# Antibody substitutions against a Roadblock/LAMTOR2 domain protein

The target is a Roadblock/LAMTOR2 domain-containing protein from Candidatus Marsarchaeota group 2.

Target sequence: MLSTEGVFPSATMYLMYRKVFKYAWIFNFKLSDLLKDIRGSLKSILDQHLKAVILIDRYGTQLASVSSIDLQRETLSKVSAVLYGSAERLGETLSRGSPRYIIIEYNNMVLCIVKTMSGKYVVVGVSDGYTQDIRSKLEGLSVKL

Starting antibody Fv, numbered sequentially along each chain: VH: QVQLVQSGAEVKKPGSSVKVSCKASGGNLRNHIVSWVRQAPGQGLEWMGWIVSIFDMTNYAQKFQGRVIITADESSNTAYMELNSLKSEDTAVYYCAKDGGYDPYDDDTPATDASDIWGQGTMVTVSS VL: DIVLTQTPLSLPVSLGDQASISCRSSQSLLDSKGNNYLHWYLQKPGQSPKLLIYKASNRLSGVPDRFSGSGSGTDFTLKISRVEAEDLGVYFCSQTFLTPSITFGAGTKLELK

Co-folded model of the target and the binder:
Amino acid sequence: MLSTEGVFPSATMYLMYRKVFKYAWIFNFKLSDLLKDIRGSLKSILDQHLKAVILIDRYGTQLASVSSIDLQRETLSKVSAVLYGSAERLGETLSRGSPRYIIIEYNNMVLCIVKTMSGKYVVVGVSDGYTQDIRSKLEGLSVKL
Amino acid sequence: QVQLVQSGAEVKKPGSSVKVSCKASGGNLRNHIVSWVRQAPGQGLEWMGWIVSIFDMTNYAQKFQGRVIITADESSNTAYMELNSLKSEDTAVYYCAKDGGYDPYDDDTPATDASDIWGQGTMVTVSS
Amino acid sequence: DIVLTQTPLSLPVSLGDQASISCRSSQSLLDSKGNNYLHWYLQKPGQSPKLLIYKASNRLSGVPDRFSGSGSGTDFTLKISRVEAEDLGVYFCSQTFLTPSITFGAGTKLELK
């Protein structure tokens, strides 16, 4: 508990994160409804370039995913979690902390990975090309989580 | 198919503690509600609490608040229920159960929002 | 906590009979989206409970159509149109309306006369 509080960049953002999840349970909504709402948020940032968005925990378990293209989403989730964890170990070795983001460019495809504000989750975006908008969209989601 | 396999039967003395495990195969527990429910011999079902690991959230029934600890180990896909300060009244079969929650891959499959997969049960006997 | 009251507590039947089991909730289980968070389980001797009906009236896949659930708000009914030997056991209603707590009815034992 105390270690997770030290990961947040500010007390205000930590309280907002805790308040959202506490409100969900206090106001009697269901886990299924929460996960559907998260999926709706992912869907809202898809566009002509950003083709898929997947939200996972550090073990590669999906909270939600949306895609306008055919993807092996379960495999992508597991591999992305391992990749992000490895990038963190590299940053620790270099005394530079957690990565700000990860970008991998393939032929006609870009993978972008950002950590959520809580540090508990990772947002994975798949596009047909990297732009500043894609990273900014994923970071926008990361603030809510 | 998801399966939940629980640890074996235990015999305990009053005042001791028991920790029952619940390992999942064929699916991941982290994004589901995992509940612990007990049943004393000849009695009904009594909910003890639940955990949602992906959000680091637990809730306990008021009766067990302060005596029960529900945890999960993410690397082994296993949930645990520990009951402390055991009394003879705690003699029961203890079940873990997973909800039929939202499927992140399929919008069309409705969530049951109920415990749909149950472990086989673990008999805990508390006697002098 | 939400209290669920089942009636009867014991229901003797002959095979082929219709059976009807009632569950009454101390408060409404109906949400603003029209879902009733009342579920029905069967526990056969020596076995774990098995989900039959979720959200009042939805049969889980593989549950025979002789089982039907009905009701809304505070009053719910499970019906078995033609009881078979495999249907004998204890039936529980359960609610998941209030997230911090899950409760069960006391059970209805369906048994041969």

All structures and binding effects here are computed estimates that still need testing at the bench.

## The heavy-chain loops and light-chain CDR3

Step 1. Our model estimates that heavy-chain Ile33 to Leu with light-chain Pro100 to Phe boosts binding. Proline only grazes target Trp25, whereas the larger phenylalanine rests against target Phe27 and Asn28. Leu33 loosens its hold on target Leu31, and heavy-chain CDR3 gains backbone hydrogen bonds. The added aromatic surface may help, but neither substitution is tested alone. Both enter the running best.

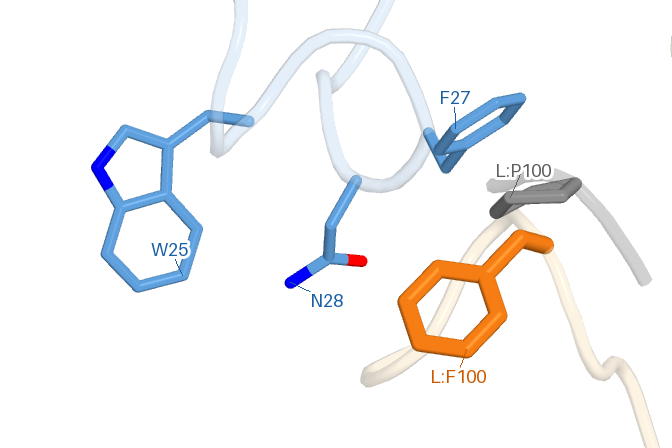
Light-chain Pro100 to Phe near target Trp25, Phe27 and Asn28, with the old side chain gray, the new one orange and target residues blue. These views use one predicted model apiece and draw its polar contacts as dashes; the discussion ignores those that don't recur across predictions.

Step 2. Carrying heavy-chain Met57 to Leu, the binder is predicted to bind like the running best. Methionine lies against target Phe29, while leucine only brushes Phe21, Lys22 and Phe29. That packing seems to matter little, and methionine stays.

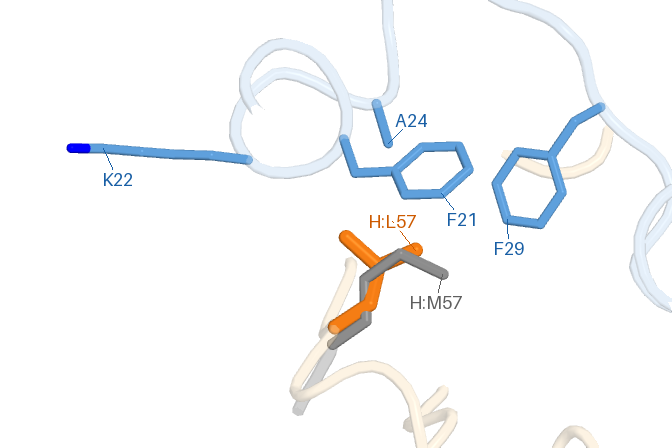
Heavy-chain Met57 to Leu near target Phe21, Lys22 and Phe29.

Step 3. With heavy-chain Met57 to Phe and Tyr102 to Glu, estimated affinity is close to that of the running best. Phe57 keeps the contact with target Phe29. Glu102 still touches target Leu35 but trades a hydrogen bond to the Leu63 backbone for a salt bridge with Arg39. The exchange may simply balance out, and neither substitution is kept.

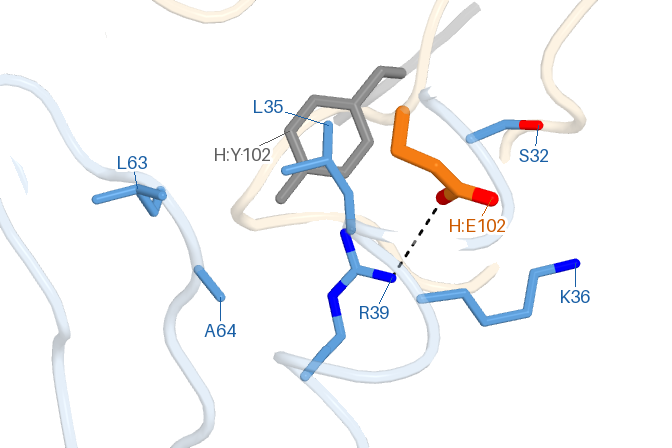
Heavy-chain Tyr102 to Glu near target Leu35, Arg39 and Leu63.

## Around target Asp57, Leu63 and Lys30

Step 4. For heavy-chain Ile54 to Asn with Phe55 to Trp, the computed binding verdict is strongly unfavorable. Ile54 packs against target Asp57, Thr61 and Leu63, and its backbone hydrogen-bonds to Tyr121; asparagine hardly engages this surface. Phe55 nestles among target Leu31, Leu34, Leu35, Ile38, Leu63 and Tyr121, and tryptophan loses Leu31 and Leu34. Added polarity and bulk probably disturb a close hydrophobic fit, so the pair is dropped.

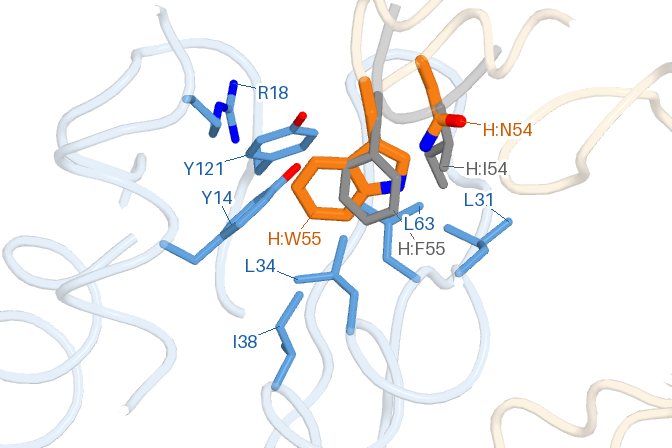
Heavy-chain Ile54 to Asn and Phe55 to Trp near target Leu31, Leu34, Ile38, Leu63 and Tyr121.

Step 5. Logged heavy-chain Arg30 to Leu and Tyr102 to Arg. Predicted affinity: much worse. The model cannot place this variant reliably, so its contacts are unknown. Leucine cannot reproduce the salt bridge from Arg30 to target Asp57, and Arg102 may be repelled by target Arg39. Either could contribute, and both are discarded.

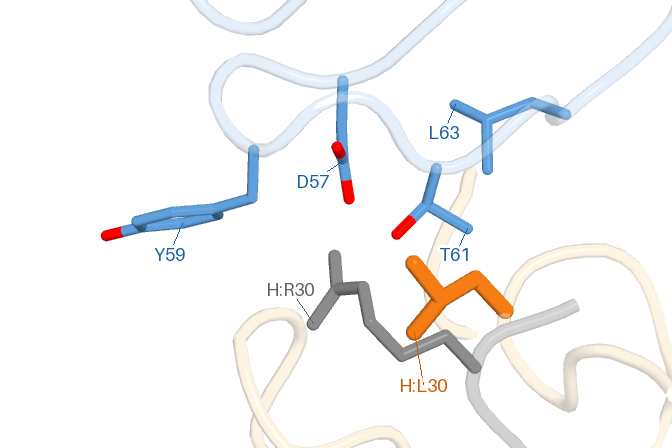
Heavy-chain Arg30 to Leu near target Asp57, Tyr59 and Thr61.

Step 6. Our model estimates that light-chain Phe97 to Leu leaves binding essentially unchanged. Both residues hydrogen-bond to target Asn28 and Lys30 through their own backbone, which probably makes the ring dispensable. The running best keeps phenylalanine.

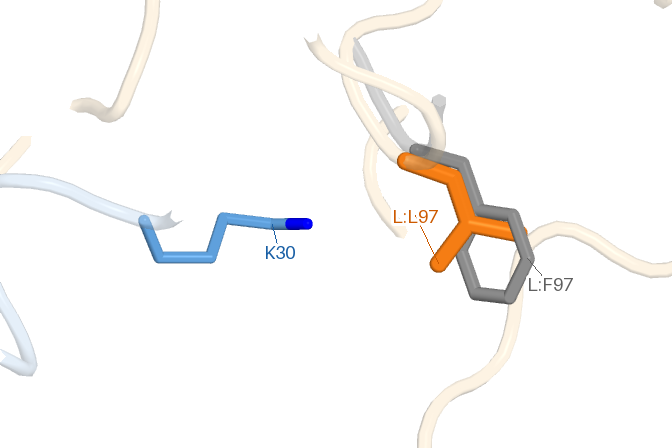
Light-chain Phe97 to Leu near target Lys30.

Step 7. Carrying heavy-chain Ile54 to Asn alone, the binder is expected to bind worse than the running best. Asparagine adds a hydrogen bond to target Asp57 and keeps the backbone bond to Tyr121, but gives up packing against Thr61 and Leu63. A polar bond apparently fails to repay the lost nonpolar contact, so isoleucine stays.

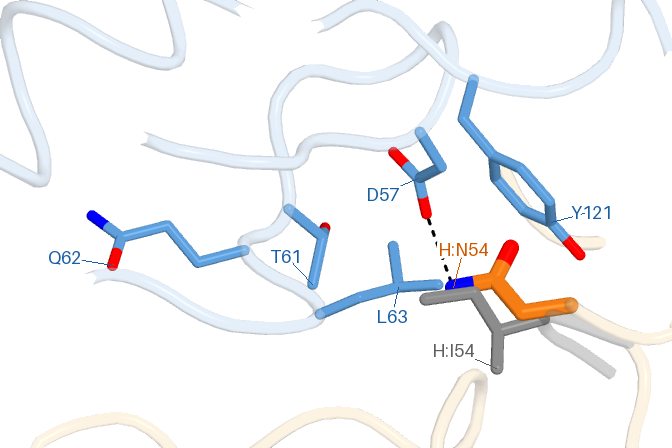
Heavy-chain Ile54 to Asn near target Asp57, Thr61, Leu63 and Tyr121.

Step 8. The variant with heavy-chain Arg30 to Ile and Asp103 to Ser has an estimated affinity near that of the running best. Ile30 packs against target Leu63 in place of arginine's contacts with Asp57 and Tyr59. Ser103 loses the backbone hydrogen bond to target Arg39. The Arg30 salt bridge thus looks replaceable, and its loss alone is unlikely to explain step 5. Neither substitution is carried forward.

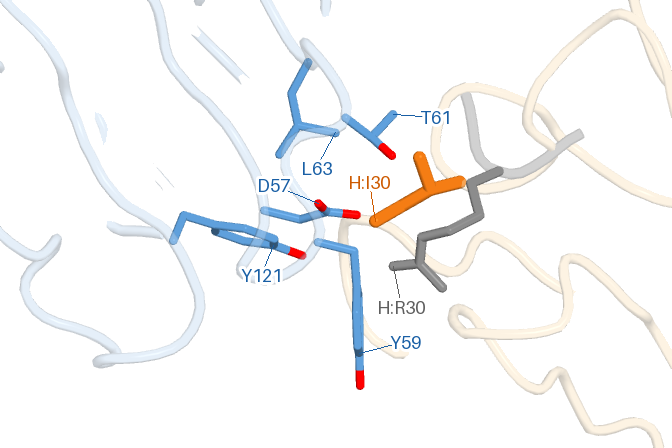
Heavy-chain Arg30 to Ile near target Asp57, Tyr59 and Leu63.

Step 9. Looking at heavy-chain Phe55 to Tyr with Asn59 to Ser, the predicted effect on binding is unfavorable. Tyr55 keeps most of the hydrophobic cluster but loses target Tyr121. Position 59 makes no lasting contact with either side chain. A hydroxyl in nonpolar surroundings is the likelier cause, though it is not isolated, and both are dropped.

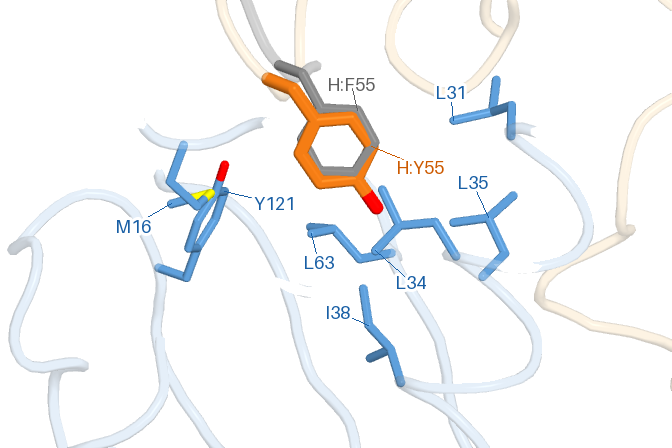
Heavy-chain Phe55 to Tyr near target Leu31, Leu34, Leu35, Ile38, Leu63 and Tyr121.

## Heavy-chain CDR3 and the charged contacts

Step 10. Logged heavy-chain Pro104 to Thr. Modelled affinity: maintained. Threonine preserves the packing against target Gln62 and the backbone bond to Arg39, and touches Ala64, but loses the backbone pairing with Ser65. The loop seems to tolerate this trade, and proline remains.

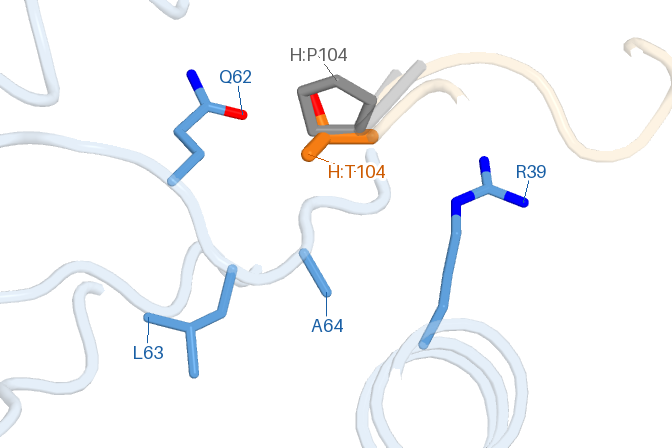
Heavy-chain Pro104 to Thr near target Arg39, Gln62 and Ala64.

Step 11. Our model estimates that heavy-chain His32 to Phe with Asp107 to Glu makes little difference to binding. His32 only skims target Leu31, and phenylalanine finds no steady partner. Glu107 retains the salt bridge to target Arg39 but loses the one to Lys43, suggesting that either acid can serve here. The running best is unchanged.

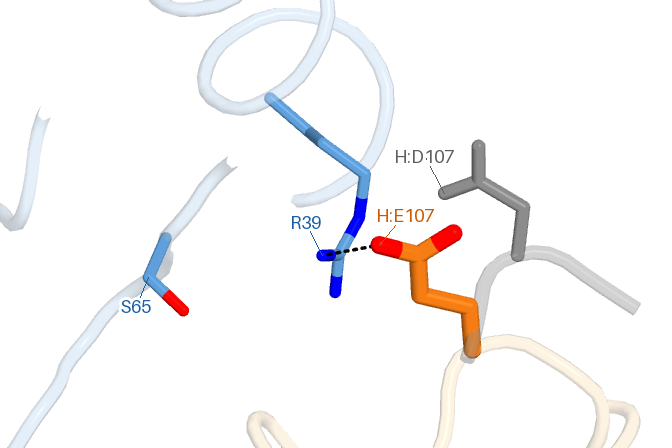
Heavy-chain Asp107 to Glu near target Arg39 and Ser65, with the old binder laid onto the new pose.

Step 12. With heavy-chain Asp56 to Arg and light-chain Lys33 to Arg, the binder is predicted to bind worse than the running best. Asp56 forms a salt bridge with target Lys120, whereas arginine sets one positive charge beside another. Light-chain Arg33 preserves the salt bridge to target Asp33, although light-chain CDR3 loses its contacts with target Asn28. The charge reversal is the more plausible cause, and neither substitution is kept.

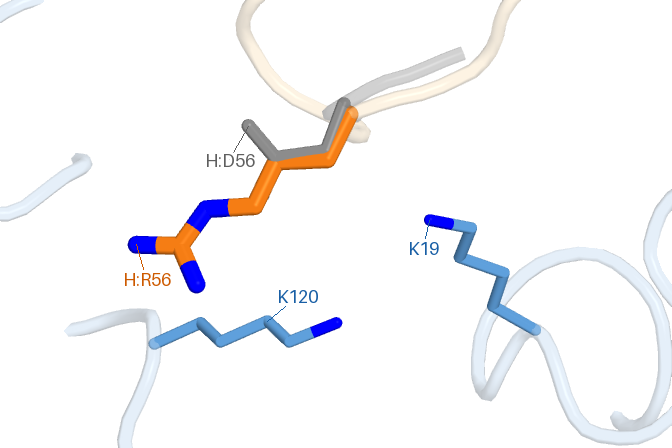
Heavy-chain Asp56 to Arg near target Lys19 and Lys120.

Step 13. For heavy-chain Pro104 to Ile with light-chain Lys33 to Arg, affinity is estimated to be close to that of the running best. Ile104 still meets target Gln62 but loses the backbone bonds to Arg39 and Ser65, while heavy-chain Tyr102 gains packing against target Ser32, Lys36 and Arg39. Light-chain Arg33 again pairs with target Asp33, and its tolerance here points further toward Arg56 as the problem in step 12. The pair is not adopted.

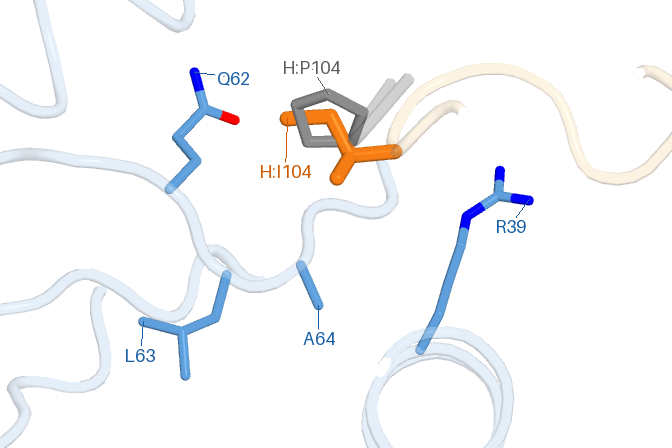
Heavy-chain Pro104 to Ile near target Arg39, Gln62 and Ala64.

## Around target Leu35 and Thr61

Step 14. For heavy-chain Asn28 to Asp with Phe55 to Tyr, the computed binding verdict is unfavorable. Asp28 keeps the hydrogen bond to target Thr61 and adds a salt bridge to Lys78, but Tyr55 loses target Leu35 and Tyr121. Tyrosine now accompanies a decline with different partners, which suggests that this site prefers an unmodified phenyl ring. Both substitutions are set aside.

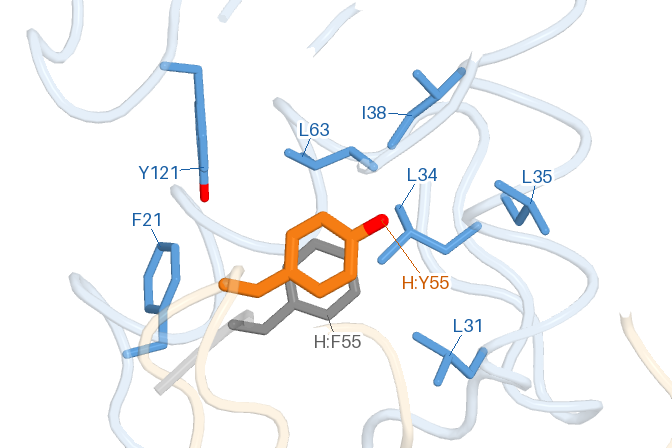
Heavy-chain Phe55 to Tyr near target Leu31, Leu35, Leu63 and Tyr121.

Step 15. Logged heavy-chain Tyr102 to Asn. Predicted affinity: improved. Tyrosine packs against target Leu35 and hydrogen-bonds to the Leu63 backbone. Asparagine gives up that bond and sits against target Ser32 and Leu35. A compact, neutral side chain may fit more easily beside this helix, though the contacts do not clearly explain the gain. Asn102 joins the running best.

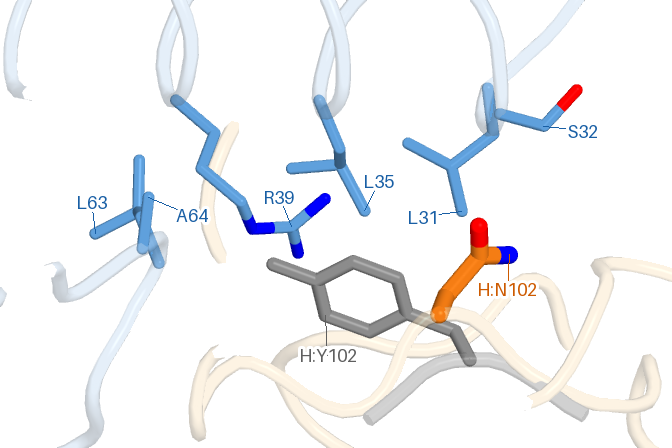
Heavy-chain Tyr102 to Asn near target Ser32, Leu35 and Leu63.

Step 16. Our model estimates that heavy-chain Ile54 to Phe with light-chain Thr96 to Phe sharply diminishes binding. No dependable arrangement of the complex emerges. Ile54 fits against target Asp57, Thr61 and Leu63, while Thr96 just reaches target Lys30. A large ring could crowd either site, so the cause stays open and both are discarded.

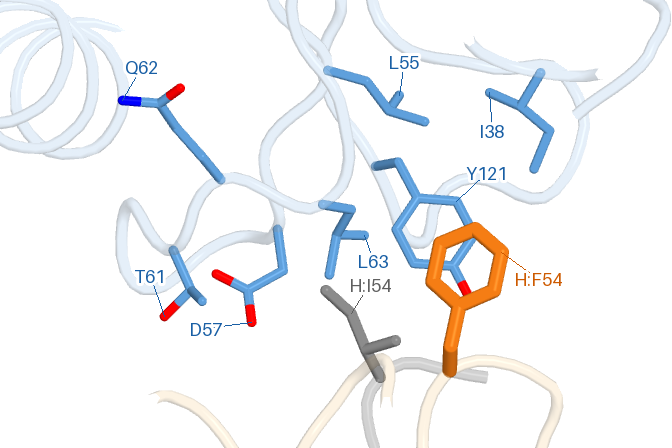
Heavy-chain Ile54 to Phe near target Asp57, Thr61, Leu63 and Tyr121.

Step 17. Carrying heavy-chain Asn31 to Arg and Met57 to Leu, the binder is expected to bind better than the running best. Asn31 touches target Thr61 and hydrogen-bonds to the Gln62 backbone. The longer arginine lies against target Leu35 and Leu63 and bonds to the backbones of Gln62 and Leu63. Met57, which by now rests against target Tyr14 and Arg18, gives way to a leucine that only grazes Phe21 and Phe29. Leu57 was neutral in step 2, so Arg31 is the likelier contributor, though it is never tested alone. Both are kept.

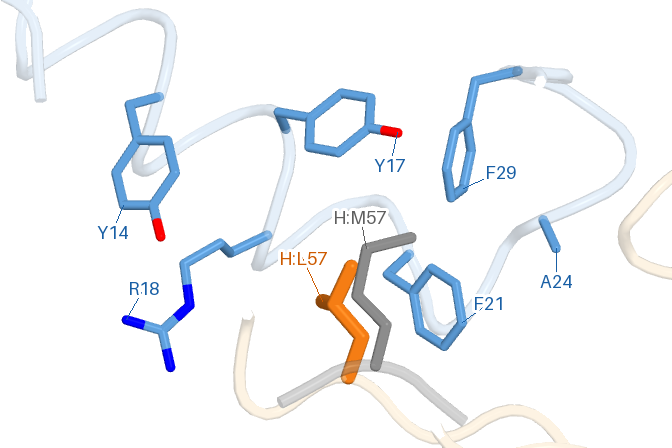
Heavy-chain Met57 to Leu near target Tyr14, Arg18, Phe21 and Phe29.

## What this target wants

The step 17 design is the overall best, with a confidently modelled interface and much stronger predicted binding than the start. It carries heavy-chain Arg31, Leu33, Leu57 and Asn102, plus light-chain Phe100.

Final sequence: VH: QVQLVQSGAEVKKPGSSVKVSCKASGGNLRRHLVSWVRQAPGQGLEWMGWIVSIFDLTNYAQKFQGRVIITADESSNTAYMELNSLKSEDTAVYYCAKDGGNDPYDDDTPATDASDIWGQGTMVTVSS VL: DIVLTQTPLSLPVSLGDQASISCRSSQSLLDSKGNNYLHWYLQKPGQSPKLLIYKASNRLSGVPDRFSGSGSGTDFTLKISRVEAEDLGVYFCSQTFLTFSITFGAGTKLELK

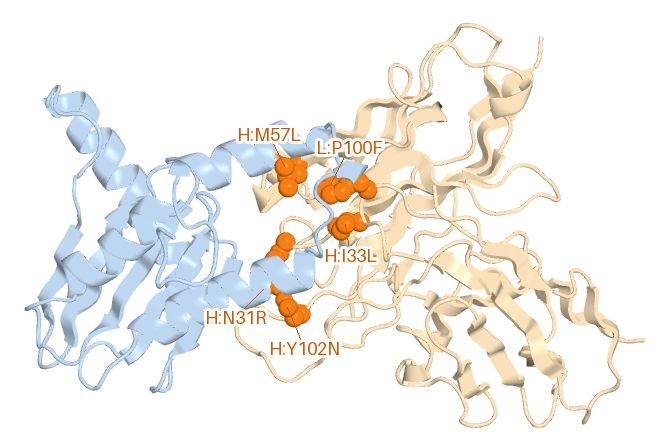
The final complex, with the target pale blue, the binder pale orange and side chains that differ from the start as orange spheres.

The predictions favor a closely fitted hydrophobic center: heavy-chain Ile54 against target Thr61 and Leu63, and heavy-chain Phe55 among target Leu31, Leu34, Leu35, Ile38, Leu63 and Tyr121. Nearby, they favor a small, neutral polar residue at heavy-chain 102 and probably a long hydrogen-bond donor at heavy-chain 31, reaching the backbone of target Gln62 and Leu63.

Around that center, the favored design matches charges. Heavy-chain Asp56 faces target Lys120, an acid at heavy-chain 107 faces target Arg39, and a basic residue at light-chain 33 faces target Asp33. Light-chain 97 and 99 hold target Asn28 to Lys30 largely through backbone hydrogen bonds. Heavy-chain 57 and 104 and light-chain 97 tolerate the replacements tried, and heavy-chain Arg30 appears replaceable by isoleucine.

The predictions argue against asparagine at heavy-chain 54. Less certainly, since these come from paired substitutions, they also discourage larger rings at heavy-chain 54 and 55, a hydroxyl on ring 55, and positive charge at heavy-chain 56 or 102.